Reading an antibody interface with MerD, substitution by substitution

The target is MerD, a helix-turn-helix transcriptional regulator from Acinetobacter calcoaceticus. The site combines a pair of short strands, the loop joining them and a neighbouring helical surface. The binder is an antibody Fv, with VH and VL each numbered sequentially. All structures and binding effects described here come from computation, and none has been measured.

Target sequence: MSAYTVSRLALDAGVSVHIVRDYLLRGLLRPVACTTGGYGLFDDTALQRLRFVRAAFEAGIGLDALARLCRALDAADGDGASAQLAVLRQLVERRREALASLEMQLAAMPTEPAQHAESLP

Starting Fv: VH: EVQLVQSGAEVKKPGASVKVSCKASGYTFTDYTIHWVRQAPGQGLEWIGGIYPKTGETKYRQKFQGRVTMTADTSTSTVYMELSSLRSEDTAVYYCARKVSGNIFVDDSDPRHVWGQGTLVTVSS VL: DVQVTQSPSSLSASVGDRVTITCRSSQSLLYDDIVYPLSWYLHKPGKAPQLLIYEASNRASGVPDRFSGSGSGTDFTLTISSLQPEDFATYYCMQNVKDPVTFGQGTKVEIK

Predicted complex (target, then binder):
Amino acid sequence: MSAYTVSRLALDAGVSVHIVRDYLLRGLLRPVACTTGGYGLFDDTALQRLRFVRAAFEAGIGLDALARLCRALDAADGDGASAQLAVLRQLVERRREALASLEMQLAAMPTEPAQHAESLP
Amino acid sequence: EVQLVQSGAEVKKPGASVKVSCKASGYTFTDYTIHWVRQAPGQGLEWIGGIYPKTGETKYRQKFQGRVTMTADTSTSTVYMELSSLRSEDTAVYYCARKVSGNIFVDDSDPRHVWGQGTLVTVSS
Amino acid sequence: DVQVTQSPSSLSASVGDRVTITCRSSQSLLYDDIVYPLSWYLHKPGKAPQLLIYEASNRASGVPDRFSGSGSGTDFTLTISSLQPEDFATYYCMQNVKDPVTFGQGTKVEIK
Repeated sequence: MSAYTVSRLALDAGVSVHIVRDYLLRGLLRPVACTTGGYGLFDDTALQRLRFVRAAFEAGIGLDALARLCRALDAADGDGASAQLAVLRQLVERRREALASLEMQLAAMPTEPAQHAESLP
Repeated sequence: EVQLVQSGAEVKKPGASVKVSCKASGYTFTDYTIHWVRQAPGQGLEWIGGIYPKTGETKYRQKFQGRVTMTADTSTSTVYMELSSLRSEDTAVYYCARKVSGNIFVDDSDPRHVWGQGTLVTVSS
Repeated sequence: DVQVTQSPSSLSASVGDRVTITCRSSQSLLYDDIVYPLSWYLHKPGKAPQLLIYEASNRASGVPDRFSGSGSGTDFTLTISSLQPEDFATYYCMQNVKDPVTFGQGTKVEIK
């Protein structure tokens, strides 16, 4: 039994309803059915996609690139999806390299002594 | 551009049936429900029923149950509403309307609630 | 069936007036604990109805900001802050939470 409303999907993914609605508008999520009133219903695949998109976004991957992948997957465009996955893998690798470089710079950063800690005891 | 284009006016006798078509264009036909609403002279808007073209599922207002049939032809992107056993009080303008499905359609930049131009059905002896 | 009842049935007003129309449903219209699928339509003779407000308070695209919707639960309001000549029409509320979809009986706004 895997029918989620928007609020249930948001709850289970640990995100706000606003995020779910925004991702729907961007084509990052797609309902599998609708209510009589026309509101979307979602399945477990939608939950897994929402979690994937959130993880990628929090890792610094832009929503536009993620939307292109999701649209290709939803259109069953195997060549388009493979191309977008390659783009995303490349973006992830560049992010890993940038973070590794930053970590080295932070580790090398001098720590200033507390010479003027007179302001507060 | 999203459009709903309905078939032309009909004149029918009591006891007959009428079938009104509603051809959709400019969007993914199976993603949205289509609803039928009528307005009799001097009366308000009355919902008749709706259809979800993806599944073929229909819902009808109880007063029309047994007299109305809605169908969708995905190959032509067309919805049909057939009303049988016509009476003079069925004289009305009949509208098809696209309903927004899901929360993805409540965005203020999308003209998602689209109506057909209306079809006058006159039932007279 | 969920009944939605509008008030008033008609009103006369002048250009520039503030107009308020109410819609009351026989049951709460809350869906999914987050939204009220209550819409307001404008209808002029010879034209298809035009959506003004969806989900109780959101203006549809292209609708002037003089139109606003509010309300929750069972009580909803459409407000026209400064009536314009093109606003003389019949207004309908509609709920689409429960089967069957139902419209209010309409409110005719006439020039005084």

In the starting model, several VL residues and VH N103 gather around MerD Y39, while VL D32 hydrogen-bonds to MerD T5, V6 and S7. Each trial modifies the best design so far, called the reference, and is compared with it.

Problem: What do VH K99I, S101G and F105V do together in CDR-H3?

Solution: The modelled interface improves greatly, and this becomes the reference. VH V105 rests against MerD L24 and L25, where phenylalanine had no stable contact. VH G101 keeps serine's backbone hydrogen bond to MerD G38, and VH I99, like lysine, only grazes the target. The new hydrophobic contact plausibly helps, but the credit cannot be divided among the three.

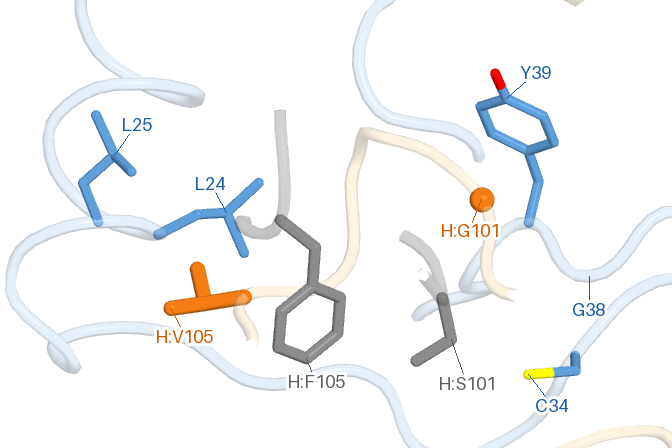
VH S101G and F105V near MerD L24, L25, G38 and Y39, with old side chains gray, new ones orange and target residues blue. Each close-up shows one of several predicted models, with close polar atoms joined by dashes; the text follows the consensus of the predictions, so the two can differ.

Problem: What follows from VL D99A in CDR-L3?

Solution: It is expected to enhance affinity slightly and is carried forward. Both side chains lie against MerD T36, although VH W47 loses its contact with that residue. Alanine may offer similar packing without the cost of partly burying a charge.

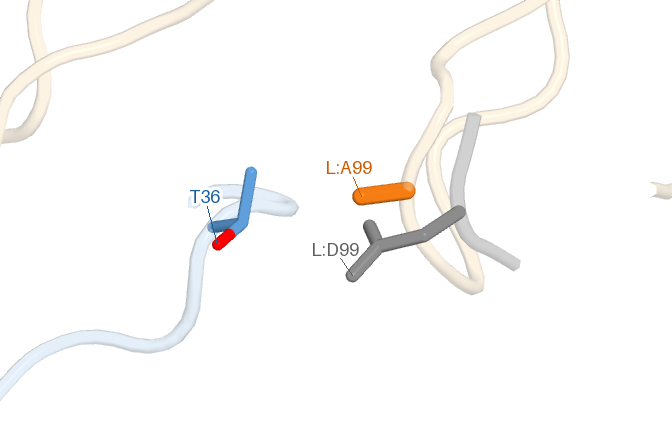
VL D99A beside MerD T36.

Problem: How does VH V100P fare in CDR-H3?

Solution: It is predicted to be highly damaging, so the reference stands. Valine only brushes MerD G38, and proline has no lasting contact. VH H35 and K54 lose hydrogen bonds to the target backbone, suggesting that proline's rigid ring changes how the neighbouring loops sit.

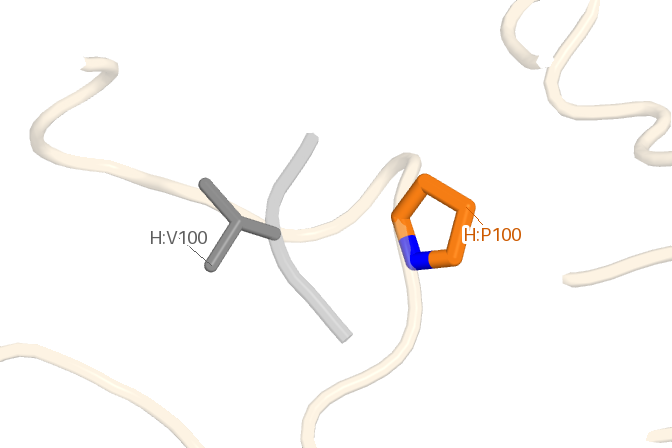
VH V100P, with the old binder laid onto the new pose and no target residue close enough to draw.

Problem: What about VH G102L, further along that loop?

Solution: It is predicted to weaken binding and is dropped. Glycine lightly touches MerD Y39, whereas the leucine backbone hydrogen-bonds to MerD R21. Meanwhile VH I104 leaves MerD G40, and VL I34 leaves MerD V6 and V17. The new bond apparently does not repay the lost packing.

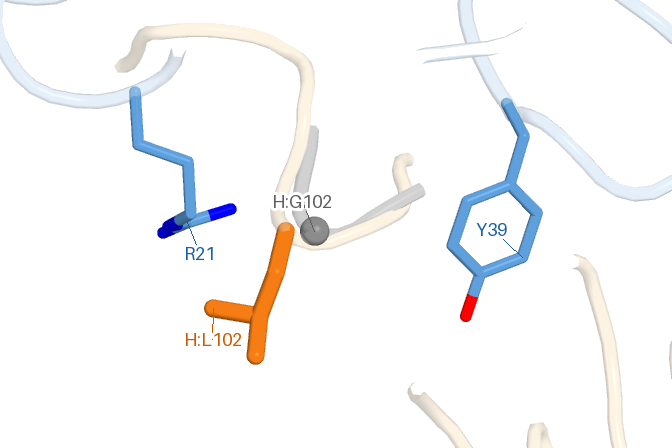
VH G102L with MerD R21 and Y39.

Problem: How does the interface respond to VH G101M?

Solution: The modelled interface deteriorates sharply, and glycine stays. Methionine keeps the backbone bond to MerD G38 and adds packing against G38 and Y39, but VH V105 loses MerD L25. Fitting a long side chain here may displace the rest of CDR-H3.

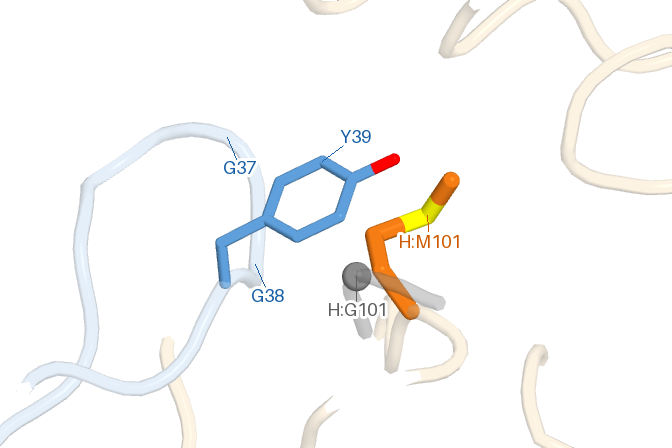
VH G101M beside MerD G37, G38 and Y39.

Problem: What happens with VH Y52L and VL K98Q?

Solution: The pair is predicted to be tolerated, with essentially no change, and is not adopted. In CDR-H2, tyrosine lies against MerD A33 and C34, while leucine hardly reaches C34. VL position 98 has no regular target contact either way. A salt bridge from VL E55 to MerD R21 and packing of VH I104 against MerD P31 may compensate.

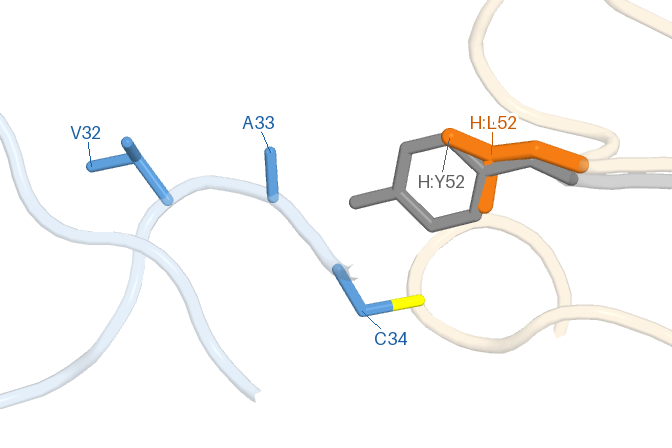
VH Y52L alongside MerD V32, A33 and C34.

Problem: What is the effect of VH T33Y with VL I34Y and N96L?

Solution: The combination is expected to reduce affinity and is set aside. In CDR-H1, VH Y33 trades a hydrogen bond to the MerD T35 backbone for packing along C34 to T36. VL Y34 contacts MerD S7 instead of V6 and V17. VL L96 still touches MerD G37, but its nonpolar side chain cannot supply asparagine's hydrogen bond. Any of these could contribute.

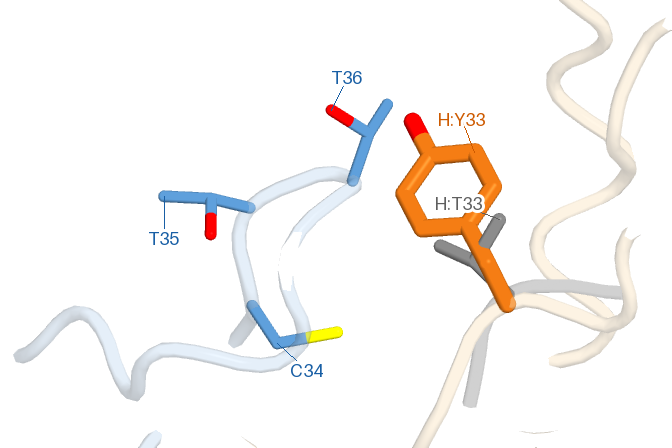
VH T33Y with MerD C34, T35 and T36.

Problem: How do VL Y31N and P37W affect CDR-L1's part of the interface?

Solution: They are predicted to weaken binding, leaving the reference unchanged. VL N31 replaces aromatic packing on MerD Y39 with a hydrogen bond, and VL W37 extends proline's Y39 contact to G37 and G38. VL D32 loses its bonds to MerD T5 and V6, so the pair may push this loop out of position.

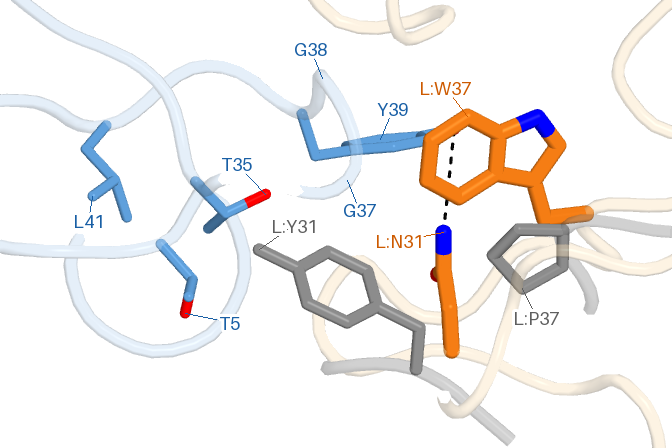
VL P37W and Y31N near MerD T5, G37, G38 and Y39.

Problem: What comes of combining VH Y52G and G102L with VL P37S?

Solution: The modelled interface deteriorates greatly, and none is kept. VH G52 gives up tyrosine's contacts with MerD A33 and C34. VH L102 leans on MerD R21 and VL S37 adds a hydrogen bond to MerD Y39, but VH N103 loses its bond to MerD G40. VH G102L was unfavorable alone and may explain part of the decline.

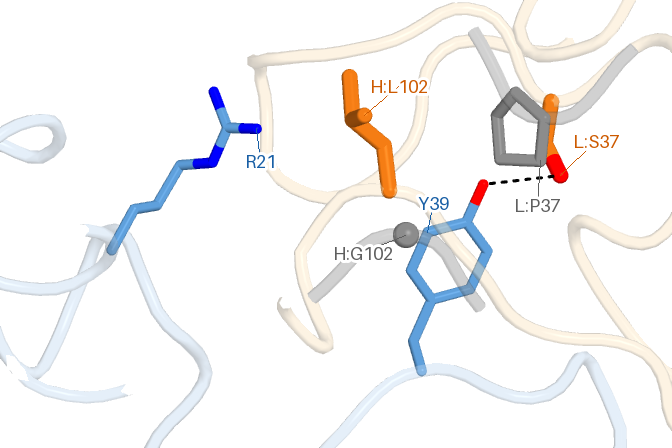
VL P37S and VH G102L with MerD R21 and Y39.

Problem: What does VH V100Q do?

Solution: It is expected to reduce affinity substantially, so valine remains. Glutamine, like valine, only skims MerD G38, and direct contact explains little. VH K54 again loses its bond to MerD V32, and VL I34 parts from MerD V6 and V17. Together with the proline result, this suggests that valine supports the binder's own shape.

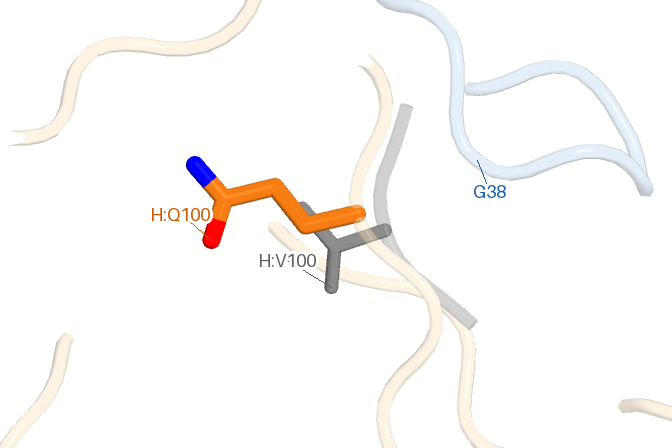
VH V100Q near MerD G38.

Problem: How does VH V105L compare with the reference?

Solution: It is predicted to weaken binding slightly and is not retained. Valine meets both MerD L24 and L25, while leucine meets only L25. Both are hydrophobic, so the small difference probably reflects shape.

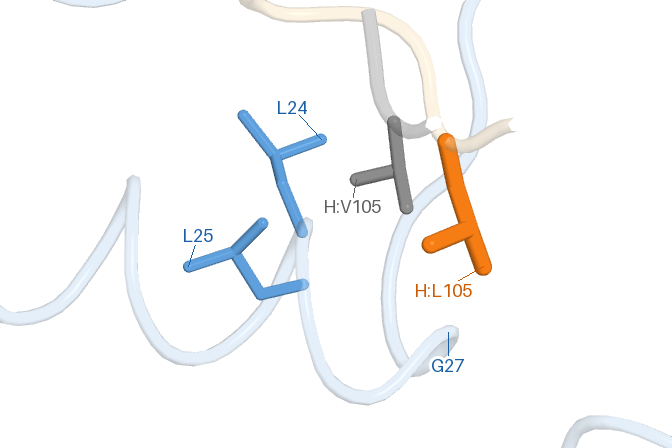
VH V105L beside MerD L24, L25 and G27.

Problem: What results from VH I104Y with VL D32N and I34V?

Solution: The set is predicted to be severely damaging and is discarded. In the reference, VH I104 touches MerD G40, VL D32 bonds to MerD T5 through S7, and VL I34 rests on MerD V6 and V17. The variant cannot be placed reliably on the target, so its contacts offer no explanation.

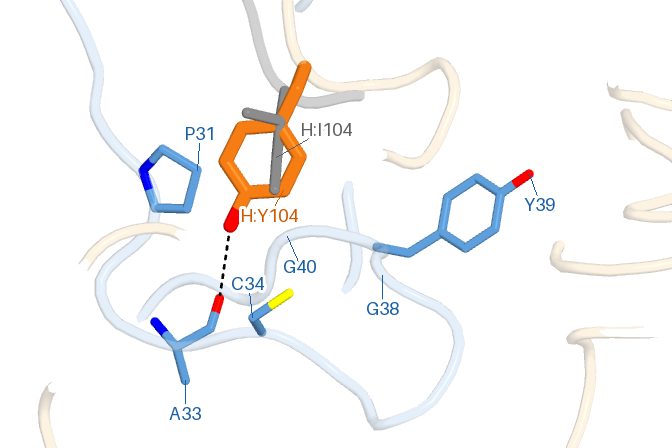
VH I104Y with MerD residues including P31, Y39 and G40.

Problem: What happens when VH T33W accompanies VL I34E?

Solution: The pair is predicted to strengthen binding and becomes the reference. Where threonine bonded to the MerD T35 backbone, VH W33 bonds to that of C34 and covers C34, T35 and T36. VL E34 loses MerD V6, keeps V17 and forms a salt bridge with R21. Tryptophan offers a broad face with a hydrogen-bond donor, and glutamate complements arginine's charge, so either or both may help.

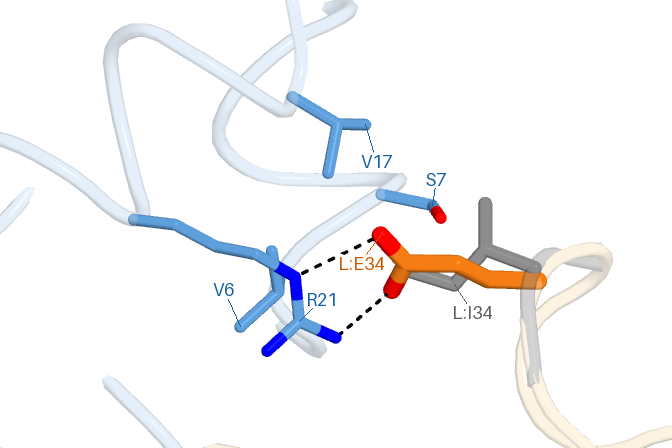
VL I34E among MerD V6, S7, V17 and R21.

Problem: How does the design fare with VH Y52W plus VL D32T and N96T?

Solution: Affinity is expected to fall steeply, and the reference holds. VH W52 touches MerD A33 instead of bonding to C34. VL T32 retains packing on MerD T5 but none of aspartate's hydrogen bonds, and VL T96 loses the bond to MerD G37. Lost hydrogen bonding is a likely cause, though no single substitution is isolated.

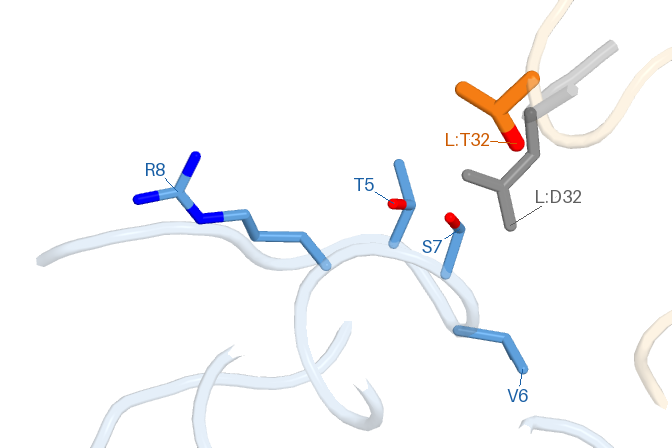
VL D32T with MerD T5, V6, S7 and R8.

Problem: What do VH W33T and VL P37F do together?

Solution: They are predicted to be highly damaging, and neither is kept. They replace the tryptophan lying along MerD C34 to T36 and the proline against MerD Y39. No trustworthy bound arrangement emerges, so the new contacts are unknown. Earlier references carried VH T33, which casts suspicion on phenylalanine without proving it responsible.

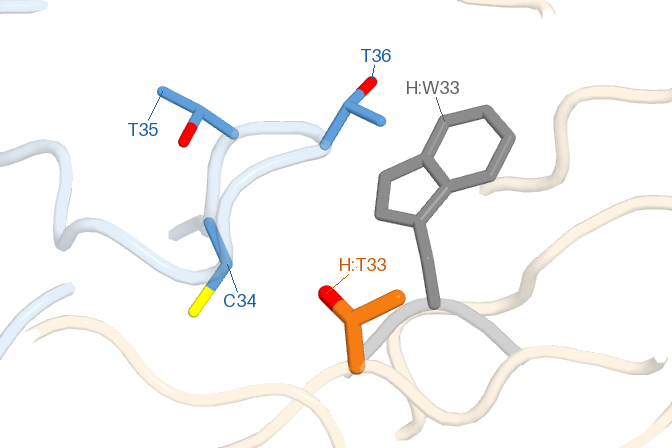
VH W33T beside MerD C34, T35 and T36.

Problem: What is the outcome of VH G101T, G102Y and I104G?

Solution: The modelled interface deteriorates, and the reference is unchanged. VH T101 adds hydrogen bonds to MerD G37 and Y39, VH Y102 covers MerD G38 to G40, and VH G104 swaps packing on MerD P31 for a backbone bond to L25. However, VH N103 loses MerD V6, Y39 and G40, which may outweigh those additions.

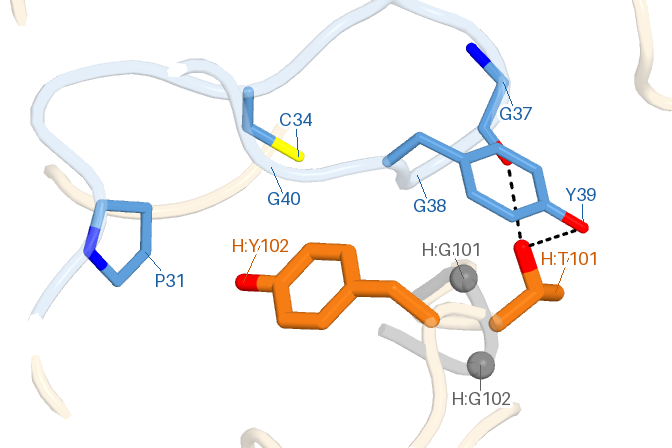
VH G101T and G102Y near MerD G37, G38, Y39 and G40.

The best design overall carries VH T33W, K99I, S101G and F105V with VL I34E and D99A. It is predicted to bind far better than the starting Fv, with moderate confidence in the modelled interface.

Final Fv: VH: EVQLVQSGAEVKKPGASVKVSCKASGYTFTDYWIHWVRQAPGQGLEWIGGIYPKTGETKYRQKFQGRVTMTADTSTSTVYMELSSLRSEDTAVYYCARIVGGNIVVDDSDPRHVWGQGTLVTVSS VL: DVQVTQSPSSLSASVGDRVTITCRSSQSLLYDDEVYPLSWYLHKPGKAPQLLIYEASNRASGVPDRFSGSGSGTDFTLTISSLQPEDFATYYCMQNVKAPVTFGQGTKVEIK

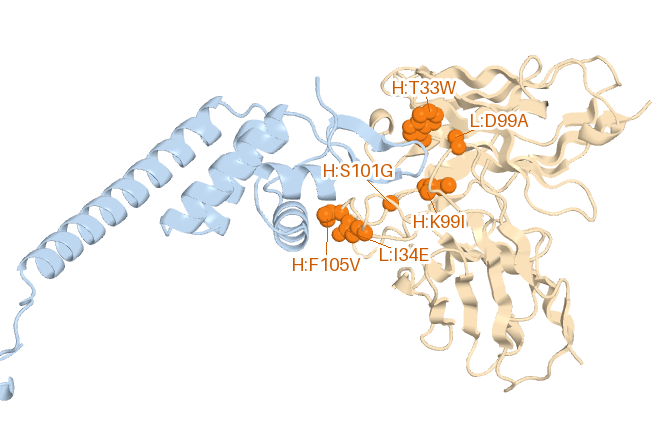
The whole final complex, with MerD pale blue, the binder pale orange and side chains that differ from the start as orange spheres.

The predictions favor a binder that hydrogen-bonds to MerD's backbone from V32 to G40, here through VH W33, H35, Y52, K54, G101 and N103 and VL N96, while VL Y31, V35, P37 and E55 surround MerD Y39. On the helical side, they favor aspartate at VL 32 for MerD T5 to S7, glutamate at VL 34 facing MerD R21, and a compact hydrophobic residue at VH 105 against MerD L24 and L25. A small neutral residue is slightly preferred at VL 99. The preferences at VH 33 and VL 32, 34 and 96 rest on combined substitutions and are less certain, and VH 52 appears to accept leucine.

In CDR-H3, the predictions favor valine at VH 100 and glycine at VH 101 and 102. They argue against bulk at those glycines and, more tentatively, against large aromatics at VL 37. Extra contacts at these positions repeatedly come with lost contacts elsewhere and weaker predicted binding.